# Minibinder design against a polyketide cyclase/dehydrase

Target, a polyketide cyclase/dehydrase from Alphaproteobacteria: MPTNLETLVHIAAPAIAVFARLDDQTRLGAHMERPSPMMGGGRMTFEFDGRRGQAIGSHIKMGGSAFGISLYVDEVVTEREPPRRKAWETVGHPRLLVVGAYRMGFDITPVAGGSDLRVWIAYNLPPGLLGRWLGPFLAPFYAKWCVGQMARDAATYFAQSHSL

Starting binder, 81 residues: MSLFEKFVELLQRGLEDPEEKRMAERLVKAFFEVHGDAPEEDYRELYRKLDERAREPEGRREFRLILRIFIDAEEARRSSQ

Backbone model:
């Protein structure tokens, strides 16, 4: 049974603009080409298909190594309903240090003055000793940081864009 | 003492093998390189949970096994071509 985490933030921008920002997996991929929490601080390299994560069925593949361990995850977009929501999930058997298989996404609700953004993750612990020891501590920290980072990046971007 | 130094001290507690100590520090360094902008309260909560686990003999034994997994993986990678 997966563990669920979410964060909510208000963004002073219309839902269509917020969606367009978050839907660009190339920007999110550039963030993850730095040291990655899923990689225990190692670097990931990214491979996008021709739809670049912007269609249901589009894949985002990530690979790398950390501490001598080969790491890999393949994500597929499972929901995409502009400007309201998008979701993606791991396929197959990811090889990650901090979390196992996961589903992740965001929901955008138009409100007075802009939009309410909800960023969420549903994750499993990795199998074996790593899951037993790392999972209770690092997985919740990582999951909270991950959804928080997405929400904060969007809020910061639109706060700067509103200076007129 | 910085939060980084506190985590290194915590995870190195009770370790005698220099190789294990170096790996523990590398794991903490990697963690802070990625999560450096996390709120301090989240780091303090994580420290508390890890400290509780580290006080248990089984927790310390399992952590040493994890360190050995990483050490052995790096050695095996260097020995391959």
């Amino acid at each position: 049974m997966p563990t669920n985490l979410e964060t909510l933030v208000h963004i002073a921008a219309p839902a269509i603009a917020v969606f367009a920002r978050l839907d660009d997996q190339t920007r999110l991929g550039a963030h993850m080409e730095r040291p990655s929490p899923m990689m225990g601080g190692g670097r990931m390299t990214f491979e996008f298909d021709g739809r670049r994560g912007q269609a249901i069925g589009s894949h985002i593949k990530m690979g790398g190594s950390a501490f001598g361990i080969s790491l890999y995850v393949d994500e597929v977009v499972t929901e995409r309903e502009p400007p309201r929501r998008k979701a993606w999930e791991t396929v197959g058997h990811p090889r990650l240090l901090v979390v196992g298989a996961y589903r992740m996404g965001f929901d955008i609700t138009p409100v007075a003055g802009g939009s309410d953004l909800r960023v969420w993750i549903a994750y499993n612990l990795p199998p074996g000793l790593l899951g037993r020891w790392l999972g209770p501590f690092l997985a919740p920290f990582y999951a909270k940081w991950c959804v928080g980072q997405m929400a904060r990046d969007a809020a910061t971007y639109f706060a700067q864009s509103h200076s007129l | 003492m910085s939060l980084f130094e506190k985590f290194v001290e915590l995870l190195q507690r009770g370790l005698e093998d220099p190789e294990e100590k170096r790996m523990a520090e590398r794991l903490v360094k990697a963690f802070f390189e990625v999560h450096g902008d996390a709120p301090e309260e989240d780091y303090r909560e994580l420290y508390r949970k890890l400290d509780e686990r580290a006080r248990e003999p089984e927790g310390r034994r399992e952590f040493r096994l994890i360190l050995r997994i990483f050490i052995d993986a790096e050695e095996a990678r260097r020995s391959s071509q």

The site was largely hydrophobic. Binder helices 2 to 4 and a connecting loop lay against a helical stretch of the target bearing W133, F137, L138, F141 and W145, and against a neighbouring patch around its F67, G68 and I69.

Every binding verdict here comes from computation, as does every structure; nothing was measured. Each step changed the binder and was compared with the baseline, the best design up to that point.

## 1. Position 63

Changing F to P at position 63 was predicted to impair binding severely. F63, in helix 4, had rested against target W133, and the variant could not be placed reliably. Proline lacks a backbone NH and probably disrupted the helix.

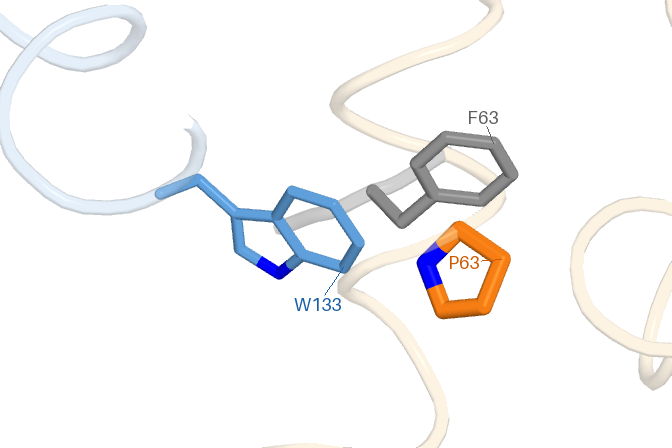
F to P at position 63, overlaid on the earlier pose near target W133, with the old side chain gray, the new one orange and target residues blue. Each close-up shows one of several predicted models, with close polar atoms joined by dashes; some don't hold up in repeat predictions, and the text doesn't count them.

## 2. Position 74

With E to L at position 74, computed binding went down sharply. E74, in helix 4, had touched target F67. Leucine might seem a natural partner for that ring, yet no dependable complex emerged, and the contacts do not explain why.

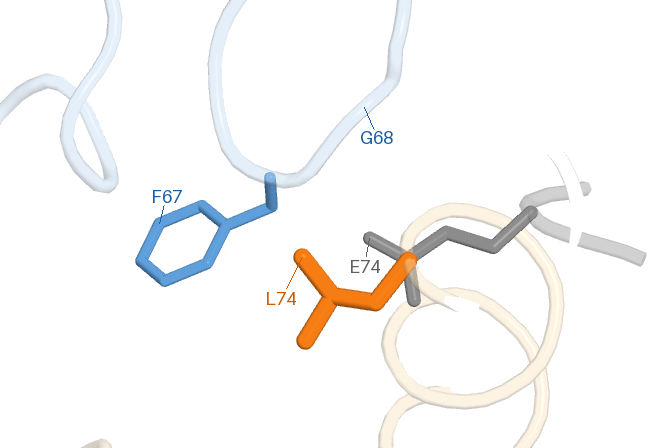
E to L at position 74, with target F67 and G68.

## 3. Position 70

F to V at position 70 was predicted to impair binding. From helix 4, F70 had reached target F67, I69 and L97, whereas valine reached only F67. Binder I66 also lost target L130. The smaller side chain probably left this hydrophobic patch underfilled.

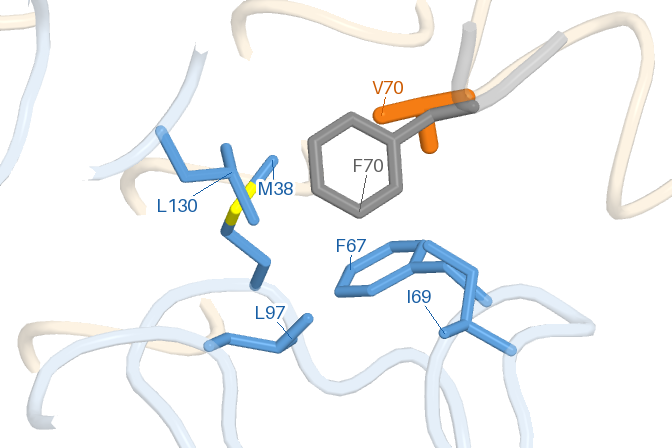
F to V at position 70, among target M38, F67, I69, L97 and L130.

## 4. Position 35

After H to N at position 35, computed binding fell steeply. H35, in the loop following helix 2, had lain against target F141 and W145. The variant had no trustworthy pose, perhaps because a small polar amide is a poor substitute for a ring beside these aromatics.

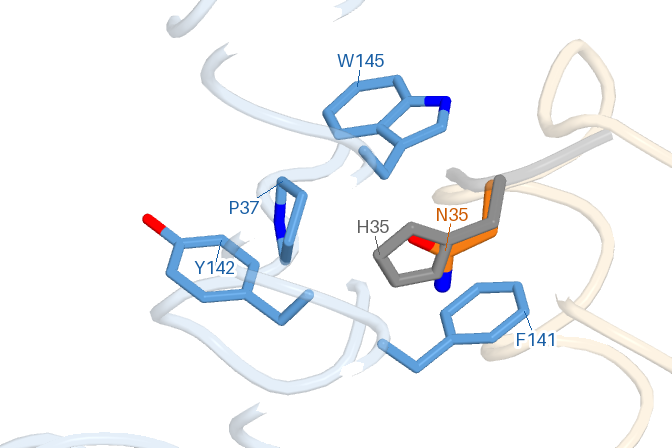
H to N at position 35, overlaid on the earlier pose near target F141, Y142 and W145.

## 5. Position 42

D to E at position 42 was predicted to impair binding greatly. D42, in helix 3, had touched target F141 and formed a salt bridge with target K144. Glutamate keeps the charge and adds just one methylene, so the failure to find a reliable pose had no clear explanation.

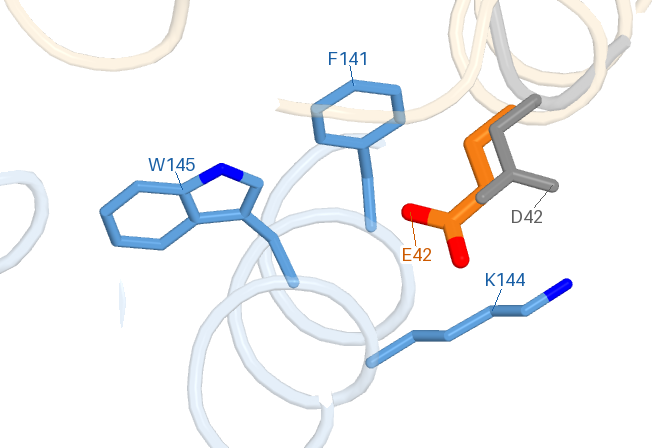
D to E at position 42, overlaid on the earlier pose near target F141, K144 and W145.

## 6. Positions 38 and 73

Combining A to F at position 38 with A to E at position 73 sent computed binding far down. The loop residue A38 had sat against target F141, and A73 in helix 4 against target G68 and I69. The variant's placement was uncertain. Crowding at either spot, or a charge beside target I69, could have been responsible.

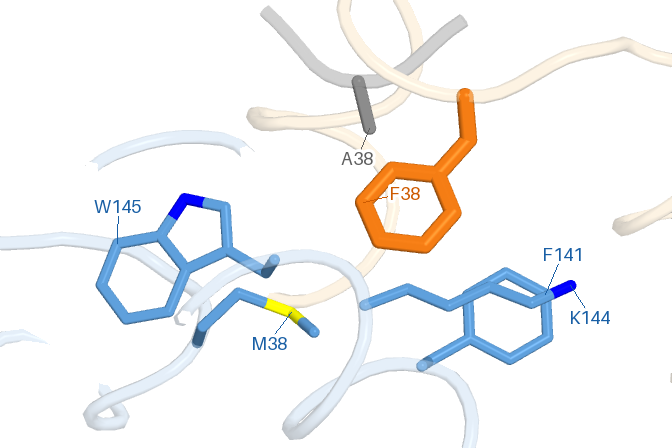
A to F at position 38, with target M38, F141, K144 and W145.

## 7. Positions 50 and 62

L to Q at position 50, together with E to M at position 62, was predicted to impair binding heavily. L50 in helix 3 had met target W133 and F137, and E62 in helix 4 had met target L129 and W133. No convincing complex resulted. Polar glutamine may suit those rings poorly, but neither change was tried alone.

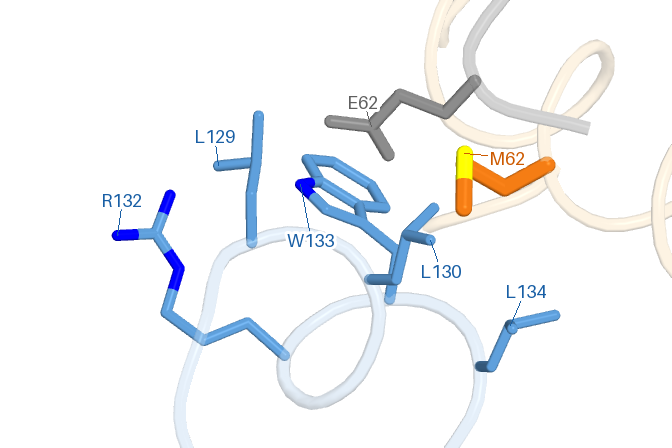
E to M at position 62, with target L129, L130, R132, W133 and L134.

## 8. Positions 31 and 74

Computed binding dropped sharply with F to Y at position 31 plus E to L at position 74. F31 in helix 2 had packed against target L138 and F141, and E74 against target F67. The pose was again unreliable. The leucine had done this alone in step 2, so little could be learned about the tyrosine.

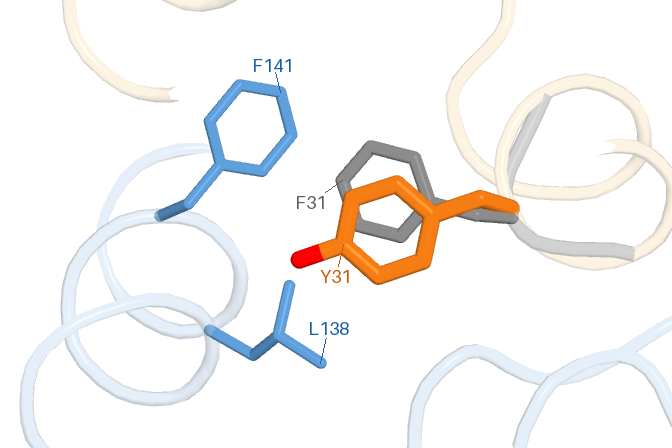
F to Y at position 31, overlaid on the earlier pose near target L138 and F141.

## 9. Positions 34 and 70

V to I at position 34 and F to N at position 70 were jointly predicted to impair binding. At the end of helix 2, isoleucine touched target M39 in place of P35 and W145. Asparagine kept no lasting hold on the patch F70 had covered, and binder L50, R53 and G59 lost target W133. Losing the ring at 70 was a plausible cause given step 3, though the isoleucine may have contributed.

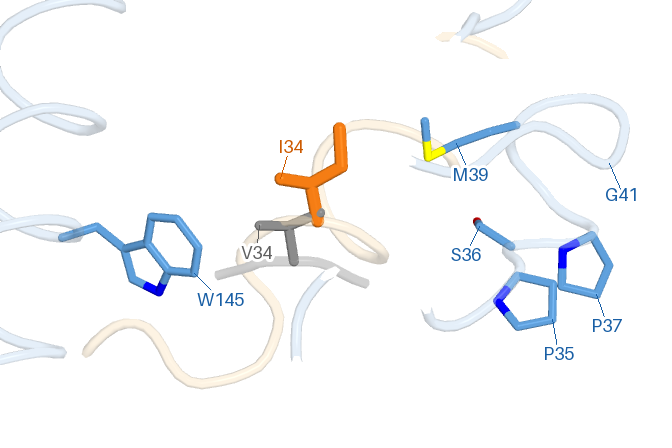
V to I at position 34, with target P35, M39 and W145.

## 10. Positions 42 and 63

With D to M at position 42 and F to M at position 63, computed binding went down. M42 lay along target P140, F141 and K144 but could form no salt bridge, while M63 still touched target W133. Binder D37 lost its hydrogen bond to target W145, and binder R53 left target W133 and F137. New contacts, including a hydrogen bond from binder E62 to target W133, apparently did not compensate.

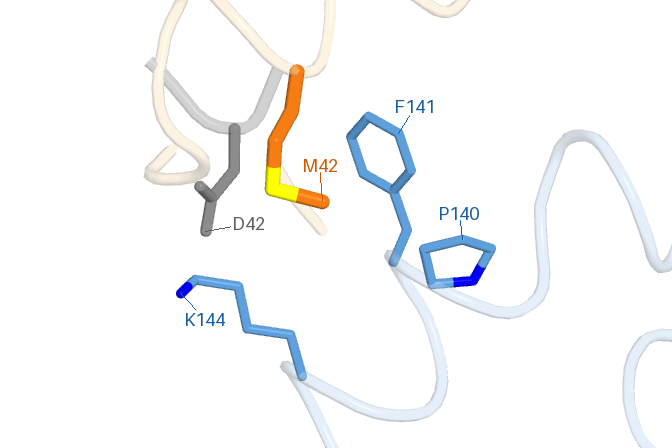
D to M at position 42, with target P140, F141 and K144.

## 11. Positions 34 and 35

V to L at position 34 with H to F at position 35 was predicted to improve binding greatly, and this design became the baseline. F35 kept the histidine's contacts with target F141 and W145 and added Y142. L34 only grazed target W145, where valine had packed against it and P35. Binder L65 gained target W133 as L50 lost it, and binder D42 lost its salt bridge to target K144.

A nonpolar ring nestled among the target's aromatics is a likely explanation and fits step 4, although the two changes were not separated.

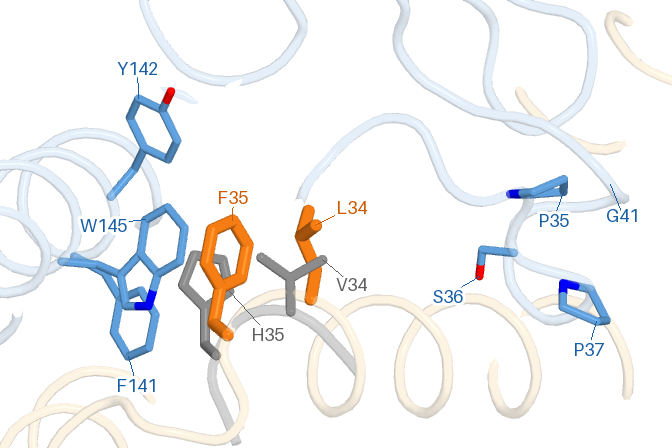
H to F at position 35 and V to L at position 34, with target P35, F141, Y142 and W145.

## 12. Positions 30 and 49

Pairing A to V at position 30 with K to F at position 49 took computed binding a long way down. A30 in helix 2 had contacted target M38 and F67, and K49 in helix 3 had contacted target F137. The variant found no dependable pose. Branched valine or the bulky ring may have fitted poorly, but their effects could not be told apart.

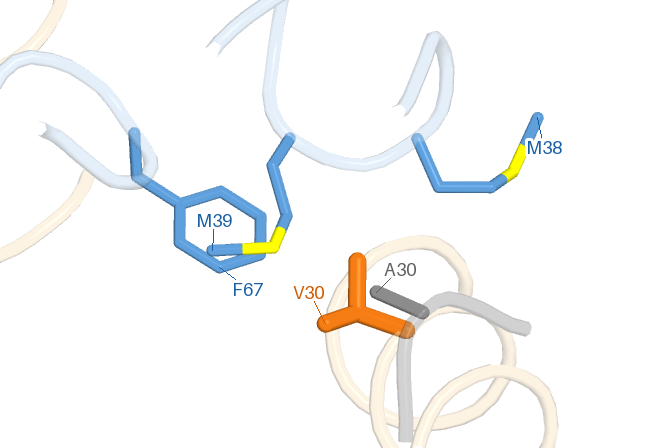
A to V at position 30, with target M38, M39 and F67.

## 13. Positions 31 and 38

F to I at position 31 alongside A to V at position 38 was predicted to impair binding. I31 kept target L138 but lost F141, while V38 added target W145 to its contact with F141. The salt bridge from binder D42 returned, but binder L65 and R77 lost target W133 and G68, respectively. Removing the ring at 31 may have outweighed the gains, though valine could share the blame.

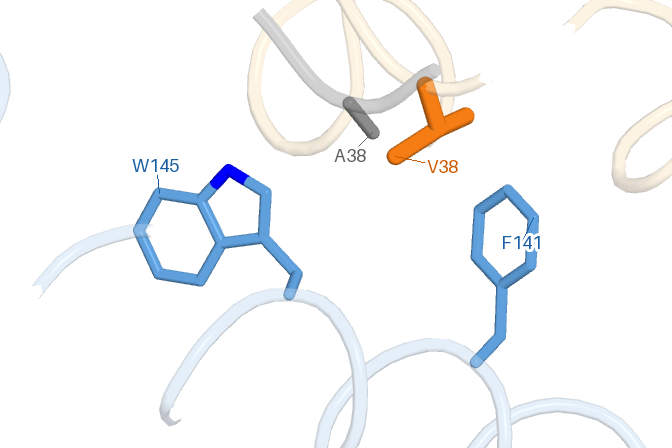
A to V at position 38, with target F141 and W145.

## 14. Position 33

Computed binding went up with E to F at position 33, which was carried into the baseline. E33, in helix 2, had hydrogen-bonded to target S36 and touched M38; phenylalanine simply packed against S36. Covering this loop with a ring, or removing a charge beside it, may have helped, but the contacts alone do not account for the gain.

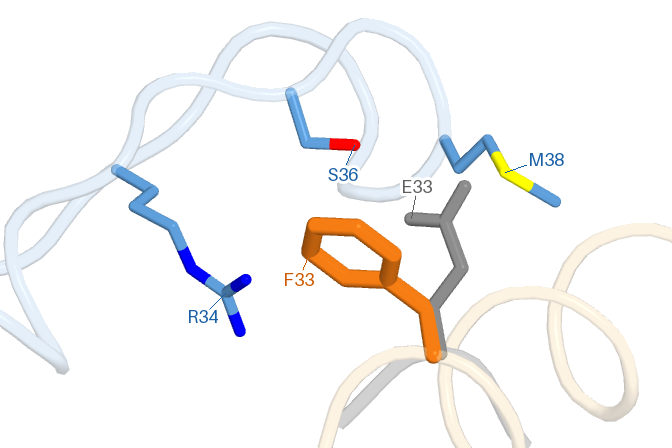
E to F at position 33, with target R34, S36 and M38.

## 15. Position 29

K to D at position 29 left computed binding essentially unchanged, and the baseline kept its lysine. Both side chains touched target M38 from helix 2, which suggests that charge mattered little here.

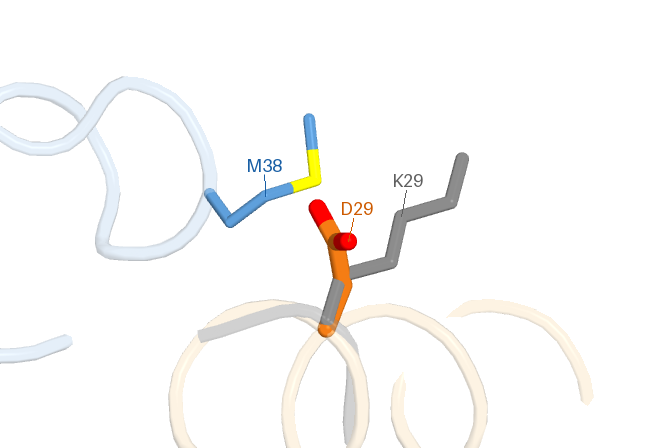
K to D at position 29, with target M38.

## 16. Positions 63 and 65

F to N at position 63 plus L to A at position 65 was predicted to impair binding severely. In this baseline L65 lay against target W133, while F63 had no persistent target contact. The variant could not be placed with confidence. Stripping both hydrophobic side chains from helix 4 may have loosened its hold on the target or the binder's own fold.

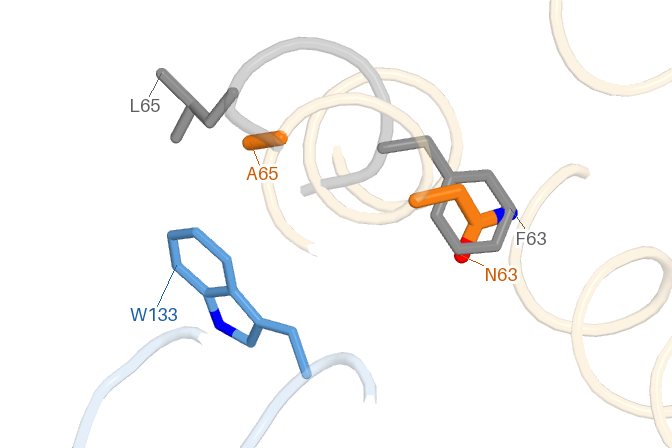
F to N at position 63 and L to A at position 65, overlaid on the earlier pose near target W133.

## The final design

The best design came from step 14: MSLFEKFVELLQRGLEDPEEKRMAERLVKAFFFLFGDAPEEDYRELYRKLDERAREPEGRREFRLILRIFIDAEEARRSSQ

It carried E to F at position 33, V to L at position 34 and H to F at position 35. Its modelled interface was confident, and its computed binding was far above that of the start.

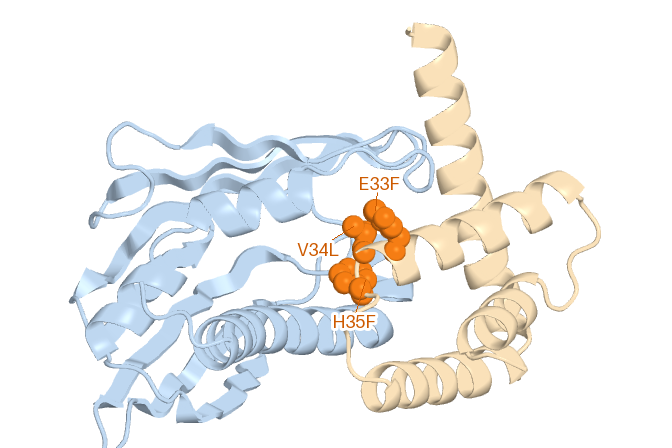
The final complex, with the target pale blue, the binder pale orange and the side chains that differ from the start as orange spheres.

## What this target wants from a binder

The predictions favored nonpolar rings against the target's hydrophobic patches: binder F35 against F141, Y142 and W145, binder F31 against L138 and F141, and binder F70 against F67, I69 and L97. Binder F33 beside target S36 was the only gain traced to a single change, and L34 came paired with F35.

Binder L46, L50, L65 and I66 supplied aliphatic cover along the target helix from L130 to F141, and binder D37 hydrogen-bonded to target W145 and Q149. The salt bridge to target K144 appeared dispensable, and position 29 accepted either charge.

The predictions argued against a smaller side chain at 70, asparagine at 35, proline at 63, glutamate at 42 and leucine at 74. Enlarging the alanines at 30, 38 and 73, or replacing F31, L50 or L65, also lowered computed binding, but only paired changes were tried there, so those cautions are less certain.